# Sequence replacements in a minibinder against ketosteroid isomerase

The target is ketosteroid isomerase from Actinomycetes.

Target sequence: MQDITIRDWFESWRQLIVDVDYDKARTMFAPDVVGFGTYMRLVRGIDELENEQWRSIWGRIAEFRFDLDSMVTGTSDDKLTGWGLCLWTSTGYAENGTPFERPGRSTVLLTRSDVDQPWQAIHTHLSLVPGTPPRTFGPPPAG

Starting binder: MTPDEEFEILLSLLIRKLAKEGYTAEEIAIAIDFAYDFYEEYADDGDLSPAEVILEAYEYVKENL

Here is the predicted structure of the unmutated complex.
Amino acid sequence: MQDITIRDWFESWRQLIVDVDYDKARTMFAPDVVGFGTYMRLVRGIDELENEQWRSIWGRIAEFRFDLDSMVTGTSDDKLTGWGLCLWTSTGYAENGTPFERPGRSTVLLTRSDVDQPWQAIHTHLSLVPGTPPRTFGPPPAG
Amino acid sequence: MTPDEEFEILLSLLIRKLAKEGYTAEEIAIAIDFAYDFYEEYADDGDLSPAEVILEAYEYVKENL
């Protein structure tokens, strides 16, 4: 039986973003998750979240990381609802390949069916620090 | 402490308060999104502090949810 904290959930999610592992990432989310992304407004359900948000970003950035010193977590009294808030940053790429800092904020609401079950995200909100270019085109092709 | 760090702390406290008051996860998600929209609209300009944004988000919830 694996006992995963909200902090562990965020670190697992970070690793899957870096690995661009959509199949494993889906297992961390409720099927009816609702999300807001950095330039996609609203997505409903895990299929839309993956296809409209994750696939448009994860392969087009580098060095995604959470600022774990900034992380704030909490749970409801029954410990079946949780939340995590954390600042993050990454490297984005302009259309001409020029790298730029792509920092942001995140909030995740999570639920679990019992205290001995893994957390699943039911809502995510990610936003860019104002002034950050909203689009990223991925690193230039390897020469 | 940066404004984003202050906003995170205050938003986490708002989430906890709403959970204790019996709001659903969907209602809490709406509050989160409103708080971010309001923060992004006014934090760039320096018109409102993170604390003022969170107070507005709480008032929004009390009046509409």

All binding outcomes here are judged from predicted structures, so both are computed rather than measured.

## 1. p.Ile28Leu

Is the p.Ile28Leu mutant predicted to bind more tightly than the starting design?

Yes, it is, and it becomes the best design so far. Both side chains rest against target Leu109, while binder Asp33 trades contact with target Phe36 for His123. Leucine branches farther from the backbone and generally suits helices better, which may improve the fit of the binder's second helix.

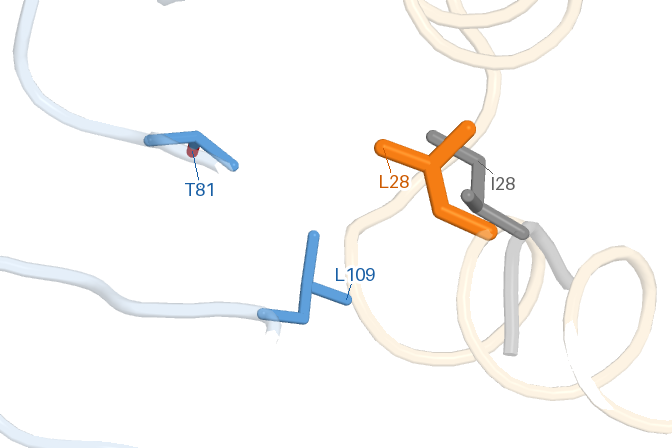
p.Ile28Leu near target Thr81 and Leu109, with the old side chain gray, the new one orange and target residues blue. In every panel, a dashed line is a polar contact in that particular model; the text goes by what most predictions agree on, which may be fewer bonds.

## 2. p.Glu8Leu

Does p.Glu8Leu make the binder less effective?

No, predicted binding is about equal, and Glu8 stays. On the binder's first helix, leucine still lies against target Leu85, Cys86 and Leu87, but loses glutamate's hydrogen bonds to the backbone of the latter two. Easier burial of a nonpolar group may offset that loss.

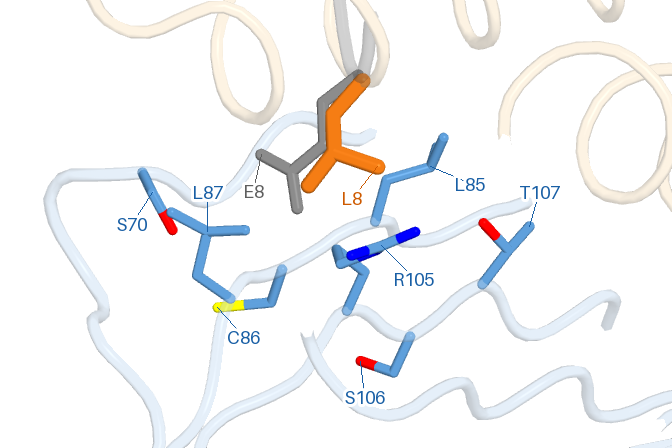
p.Glu8Leu near target Leu85, Cys86 and Leu87.

## 3. p.Ile15Met

What is the binding verdict on p.Ile15Met?

Indifferent: no real change is predicted, so Ile15 stays. Either residue reaches from the first helix to target Trp83, suggesting that flexible methionine fills the same nonpolar space. New contacts elsewhere, including a hydrogen bond from binder Ser12 to that tryptophan, bring no net gain.

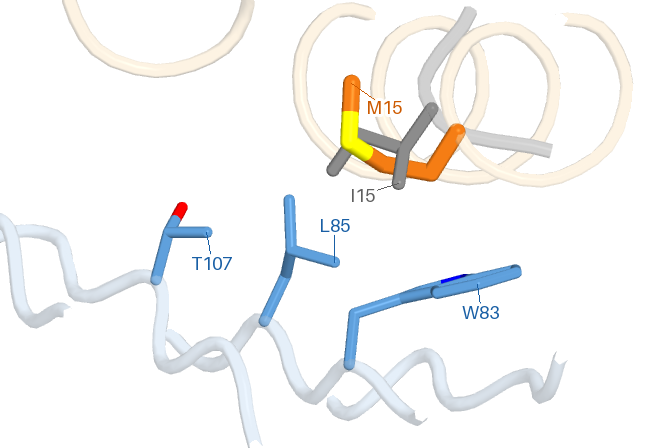
p.Ile15Met near target Trp83, Leu85 and Thr107.

## 4. p.Leu11Ala

Should p.Leu11Ala go into the affinity-maturation round?

No, it is predicted to undermine binding severely. Binder Leu11, on the first helix, presses against target Leu85, which alanine scarcely reaches. Binder Leu28 and Ile32 also lose contact with target Leu109, so leucine's bulk probably helps seat both helices.

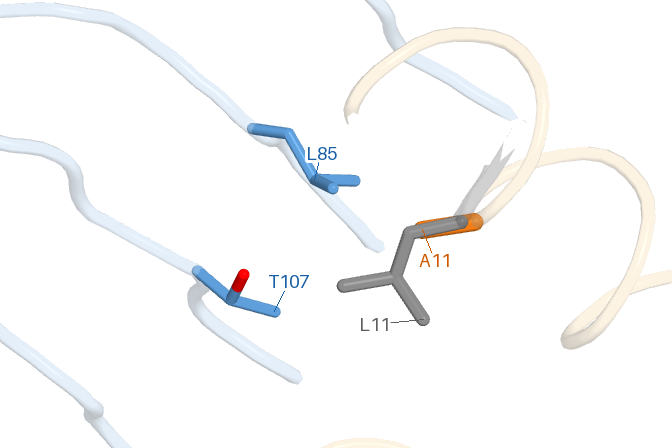
p.Leu11Ala near target Leu85 and Thr107.

## 5. p.Ala25Phe

Is the p.Ala25Phe mutant expected to bind more tightly than the best design so far?

No, modelled binding is far weaker, and Ala25 stays. This alanine, at the start of the second helix, only grazes target Leu109 and Ile122. A rigid ring may not fit there, although the mutant cannot be placed reliably enough to show a clash.

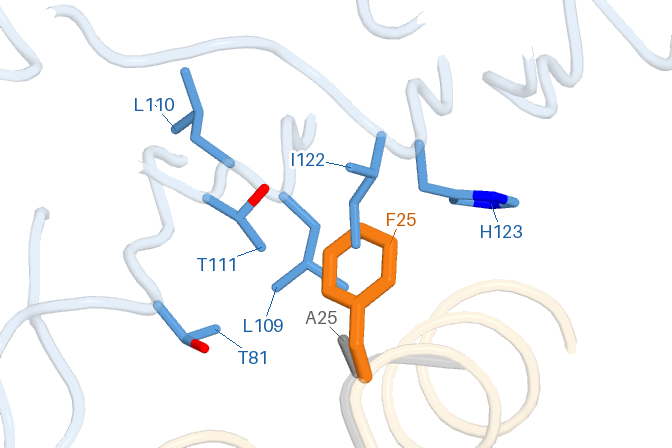
p.Ala25Phe laid onto the earlier design's pose, near target Thr81, Leu109, Thr111 and Ile122.

## 6. p.Leu11Lys

Does p.Leu11Lys render the binder less effective?

Yes, far less effective in the prediction, so Leu11 stays. No dependable bound arrangement emerges. Leucine covers target Leu85, and burying a charge there would probably be costly. Together with the alanine mutant, this suggests that the position needs both bulk and hydrophobicity.

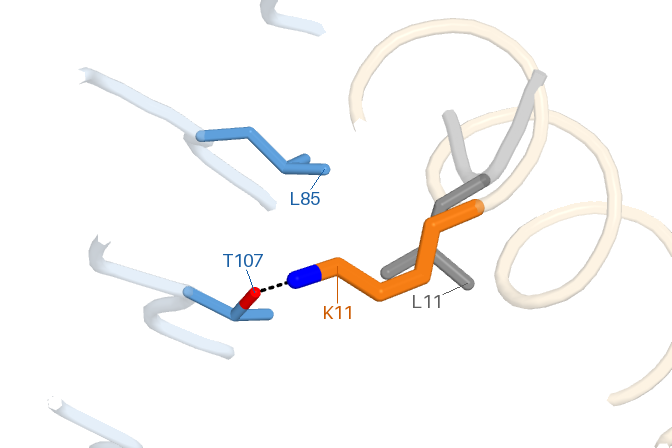
p.Leu11Lys near target Leu85 and Thr107.

## 7. p.Ile15Lys/p.Arg16Ser

What is the verdict on p.Ile15Lys/p.Arg16Ser?

Unfavorable: predicted binding is much weaker, and neither replacement is kept. Binder Ile15 and Arg16 both lean on target Trp83, and the arginine also hydrogen-bonds to the backbone of target Thr75. The mutant's placement is uncertain. Adding charge beside the ring or removing arginine's reach could each be responsible.

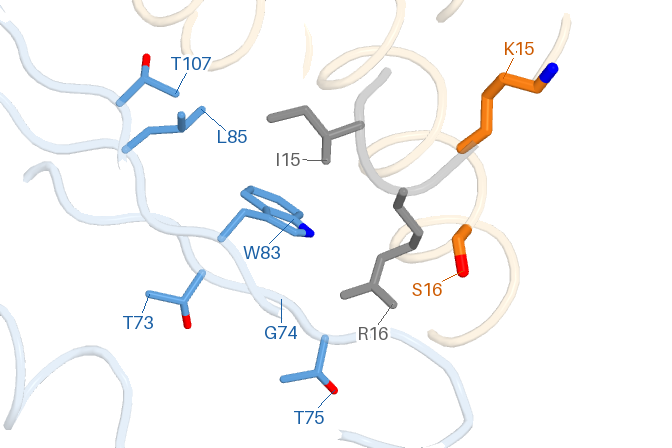
p.Ile15Lys/p.Arg16Ser near target Thr75, Trp83 and Leu85.

## 8. p.Thr24Ser/p.Glu26Lys

Should p.Thr24Ser/p.Glu26Lys go forward into affinity maturation?

Yes, the pair is predicted to boost binding and joins Leu28 in the best design so far. Neither binder position, 24 in a loop or 26 in the second helix, touches the target steadily before or after. Elsewhere, binder Asp33 gains packing against target His125, binder Tyr36 shifts from target Arg105 to Ser127, and binder Glu40 loses its salt bridge to that arginine. An indirect effect on the helix start or overall charge is plausible, but neither replacement can be credited alone.

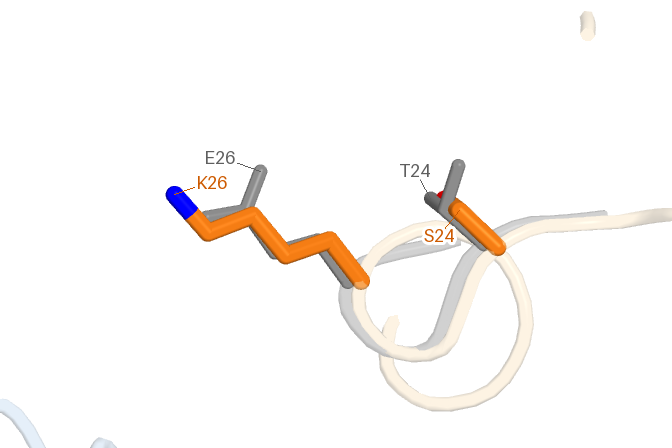
p.Thr24Ser/p.Glu26Lys, with no target residue close enough to draw.

## 9. p.Asp4Arg

Does the p.Asp4Arg mutant bind more tightly in the model than the best design so far?

No, predicted binding is far weaker, and Asp4 stays. Early in the first helix, this aspartate touches target Leu87 and forms a salt bridge with target Arg105. The mutant has no trustworthy docking, plausibly because charge reversal turns attraction into repulsion.

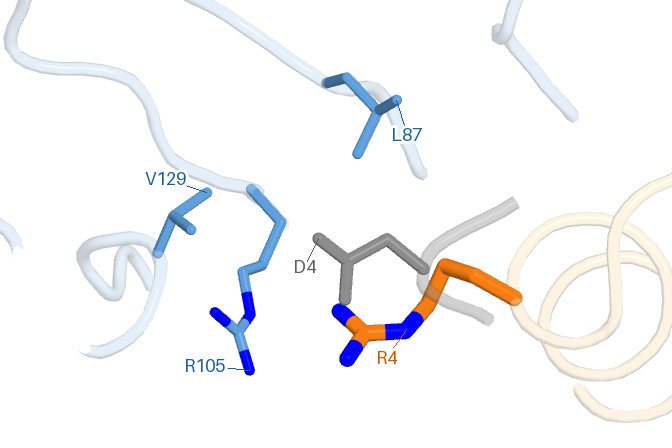
p.Asp4Arg near target Leu87, Arg105 and Val129.

## 10. p.Ser12Lys/p.Asp37Glu

Does p.Ser12Lys/p.Asp37Glu make the binder less effective?

Yes, computed binding falls sharply, and both replacements are dropped. Binder Ser12 sits against target Val72, while Asp37 on the binder's second helix only brushes target His125. Crowding by a long, charged lysine is a reasonable guess, but the mutant's contacts are unresolved and neither change is tested alone.

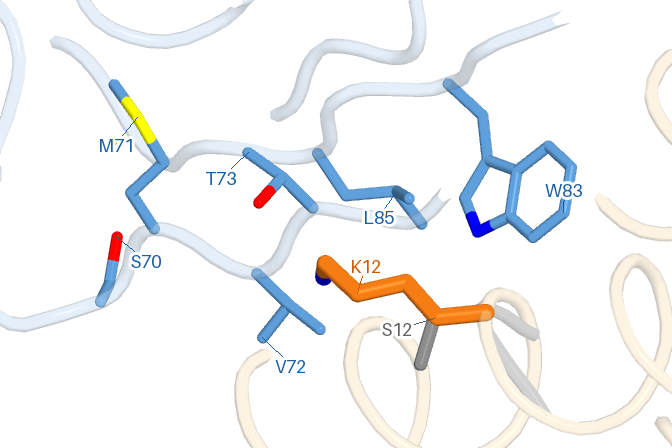
p.Ser12Lys laid onto the earlier design's pose, near target Val72, Trp83 and Leu85.

## 11. p.Tyr39Phe

What is the binding verdict on p.Tyr39Phe?

Unfavorable: much weaker binding is predicted, so Tyr39 stays. This second-helix tyrosine hardly meets target Arg105, whereas phenylalanine packs against it and binder Glu40 regains its salt bridge there. Meanwhile, binder Asp33 loses packing with target His123 and His125, as does binder Tyr36 with target Ser127. Removing the hydroxyl may shift the helix at the expense of more valuable contacts.

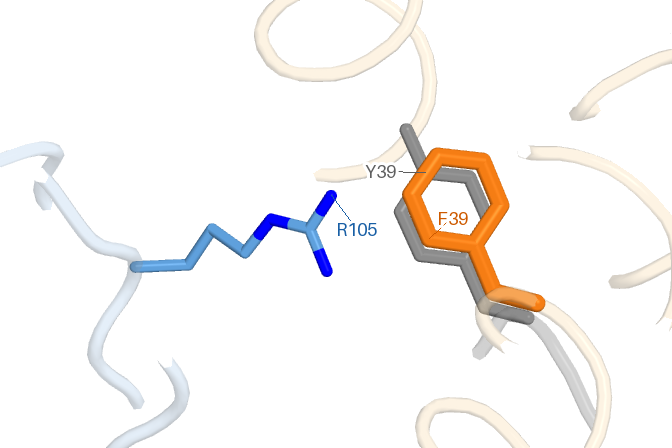
p.Tyr39Phe near target Arg105.

## 12. p.Ala25Leu

Does p.Ala25Leu belong in the affinity-maturation round?

It is optional: predicted binding seems unaffected, and Ala25 stays. Leucine reaches target Thr81, Thr111 and Ile122, and binder Tyr39 settles against target Arg105, without a net benefit. Leucine may adapt to a space that cannot take phenylalanine's larger, flat ring.

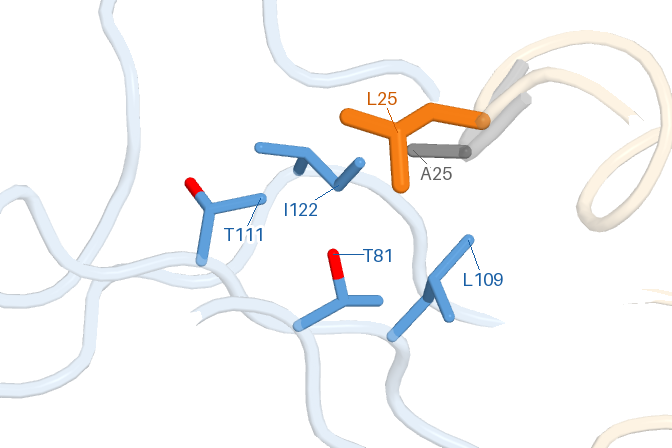
p.Ala25Leu near target Thr81, Leu109, Thr111 and Ile122.

## 13. p.Ile15Phe

Is the p.Ile15Phe mutant predicted to bind more tightly than the best design so far?

No, modelled binding is weaker, and Ile15 stays. The ring keeps contact with target Trp83 and adds Leu85 and Thr107. However, binder Asp33 loses its packing with target His123 and His125 and its hydrogen bond to the latter. Extra bulk on one helix may unseat the other.

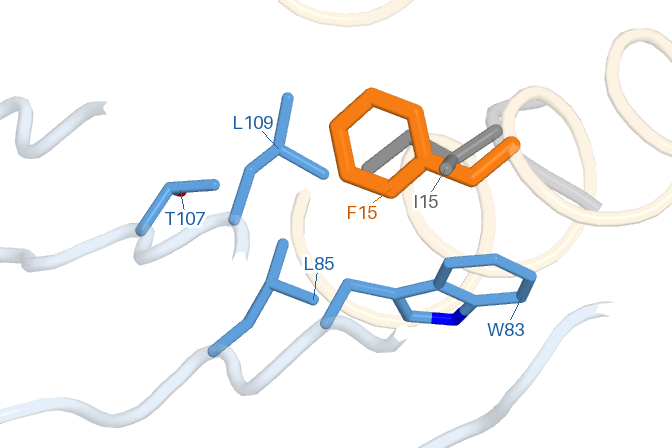
p.Ile15Phe near target Trp83, Leu85, Thr107 and Leu109.

## 14. p.Leu28Ile

Does p.Leu28Ile leave the binder less effective?

Yes, it is predicted to be far less effective, so Leu28 stays. Restored isoleucine still meets target Leu109, but binder Asp33 loses packing with target His123 and His125, and binder Asp4 with target Arg105. Binder Glu40 again bridges to that arginine without rescuing the design. As with the first mutant, side-chain shape here appears to influence distant contacts.

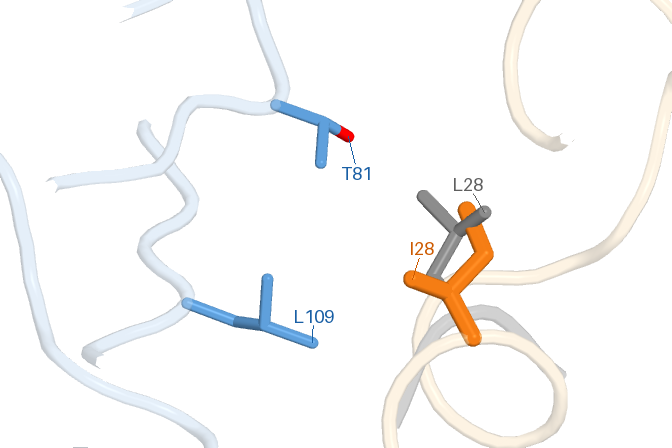
p.Leu28Ile near target Thr81 and Leu109.

## 15. p.Ile15Arg/p.Tyr36Phe

What is the verdict on p.Ile15Arg/p.Tyr36Phe?

Unfavorable: expected binding is far weaker, and the pair is discarded. Arginine brings charge to the position facing target Trp83. Phenylalanine lacks the hydroxyl through which binder Tyr36 hydrogen-bonds to the backbone and side chain of target Thr107. Either could matter, and the mutant yields no reliable complex to inspect.

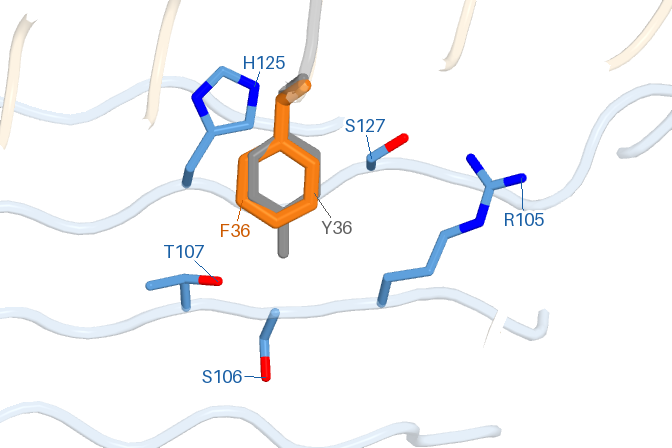
p.Tyr36Phe laid onto the earlier design's pose, near target Thr107, His125 and Ser127.

## 16. p.Glu8Leu/p.Phe34Tyr

Should p.Glu8Leu/p.Phe34Tyr enter affinity maturation?

It is optional: computed binding is about the same, and neither replacement is adopted. Binder Leu8 again keeps the packing along target Leu85 to Leu87 without the backbone hydrogen bonds. Position 34, on the binder's second helix, makes no lasting target contact with either ring, which may explain its tolerance.

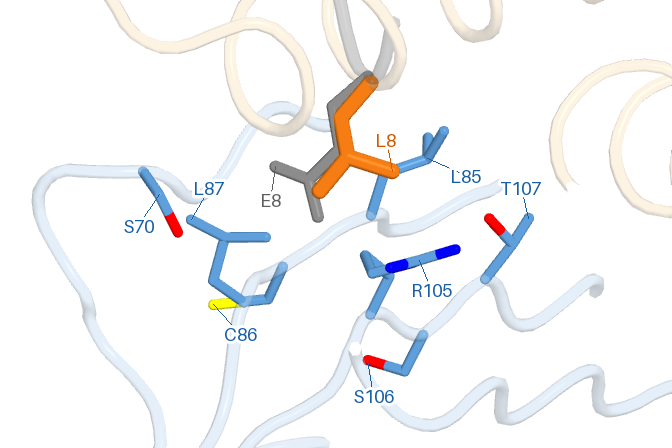
p.Glu8Leu in the double mutant, near target Leu85, Cys86 and Leu87.

## What the target wants from a binder

The best design overall is mutant 8, carrying p.Thr24Ser/p.Glu26Lys/p.Ile28Leu. Its interface is modelled with confidence, and its predicted binding is far better than that of the starting design.

Final sequence: MTPDEEFEILLSLLIRKLAKEGYSAKELAIAIDFAYDFYEEYADDGDLSPAEVILEAYEYVKENL

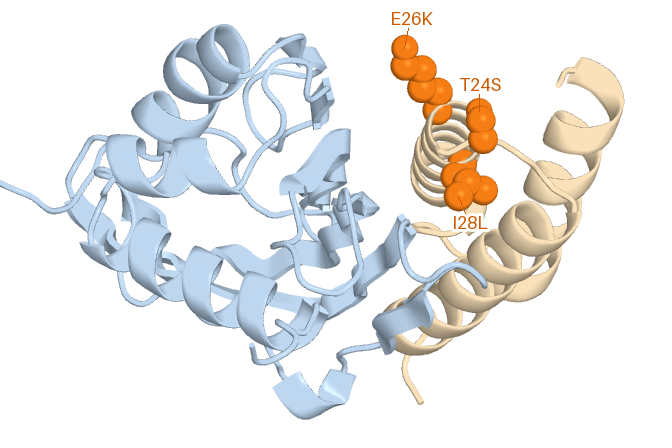
The final complex, with the target pale blue, the binder pale orange and side chains that differ from the start as orange spheres.

On the binder's first helix, the predictions favor acidic Asp4 opposite target Arg105, hydrophobic Leu11 against target Leu85, and isoleucine or methionine at position 15 against target Trp83. Binder position 8 accepts glutamate or leucine.

On the second helix, they favor Leu28 against target Leu109, alanine or leucine at binder position 25, and tyrosine at 39. Binder Ser24 and Lys26 help as a pair. The contacts of binder Asp33 with target His123 and His125, and of binder Tyr36 with target Thr107, look worth preserving, though neither residue is replaced alone.

The predictions argue against arginine at binder position 4, alanine or lysine at 11, isoleucine at 28, and phenylalanine at 15, 25 or 39. Positive charge at 12 or 15 is suspect, on the evidence of double mutants only. Overall, they appear to favor keeping both helices seated over adding contacts at any one site.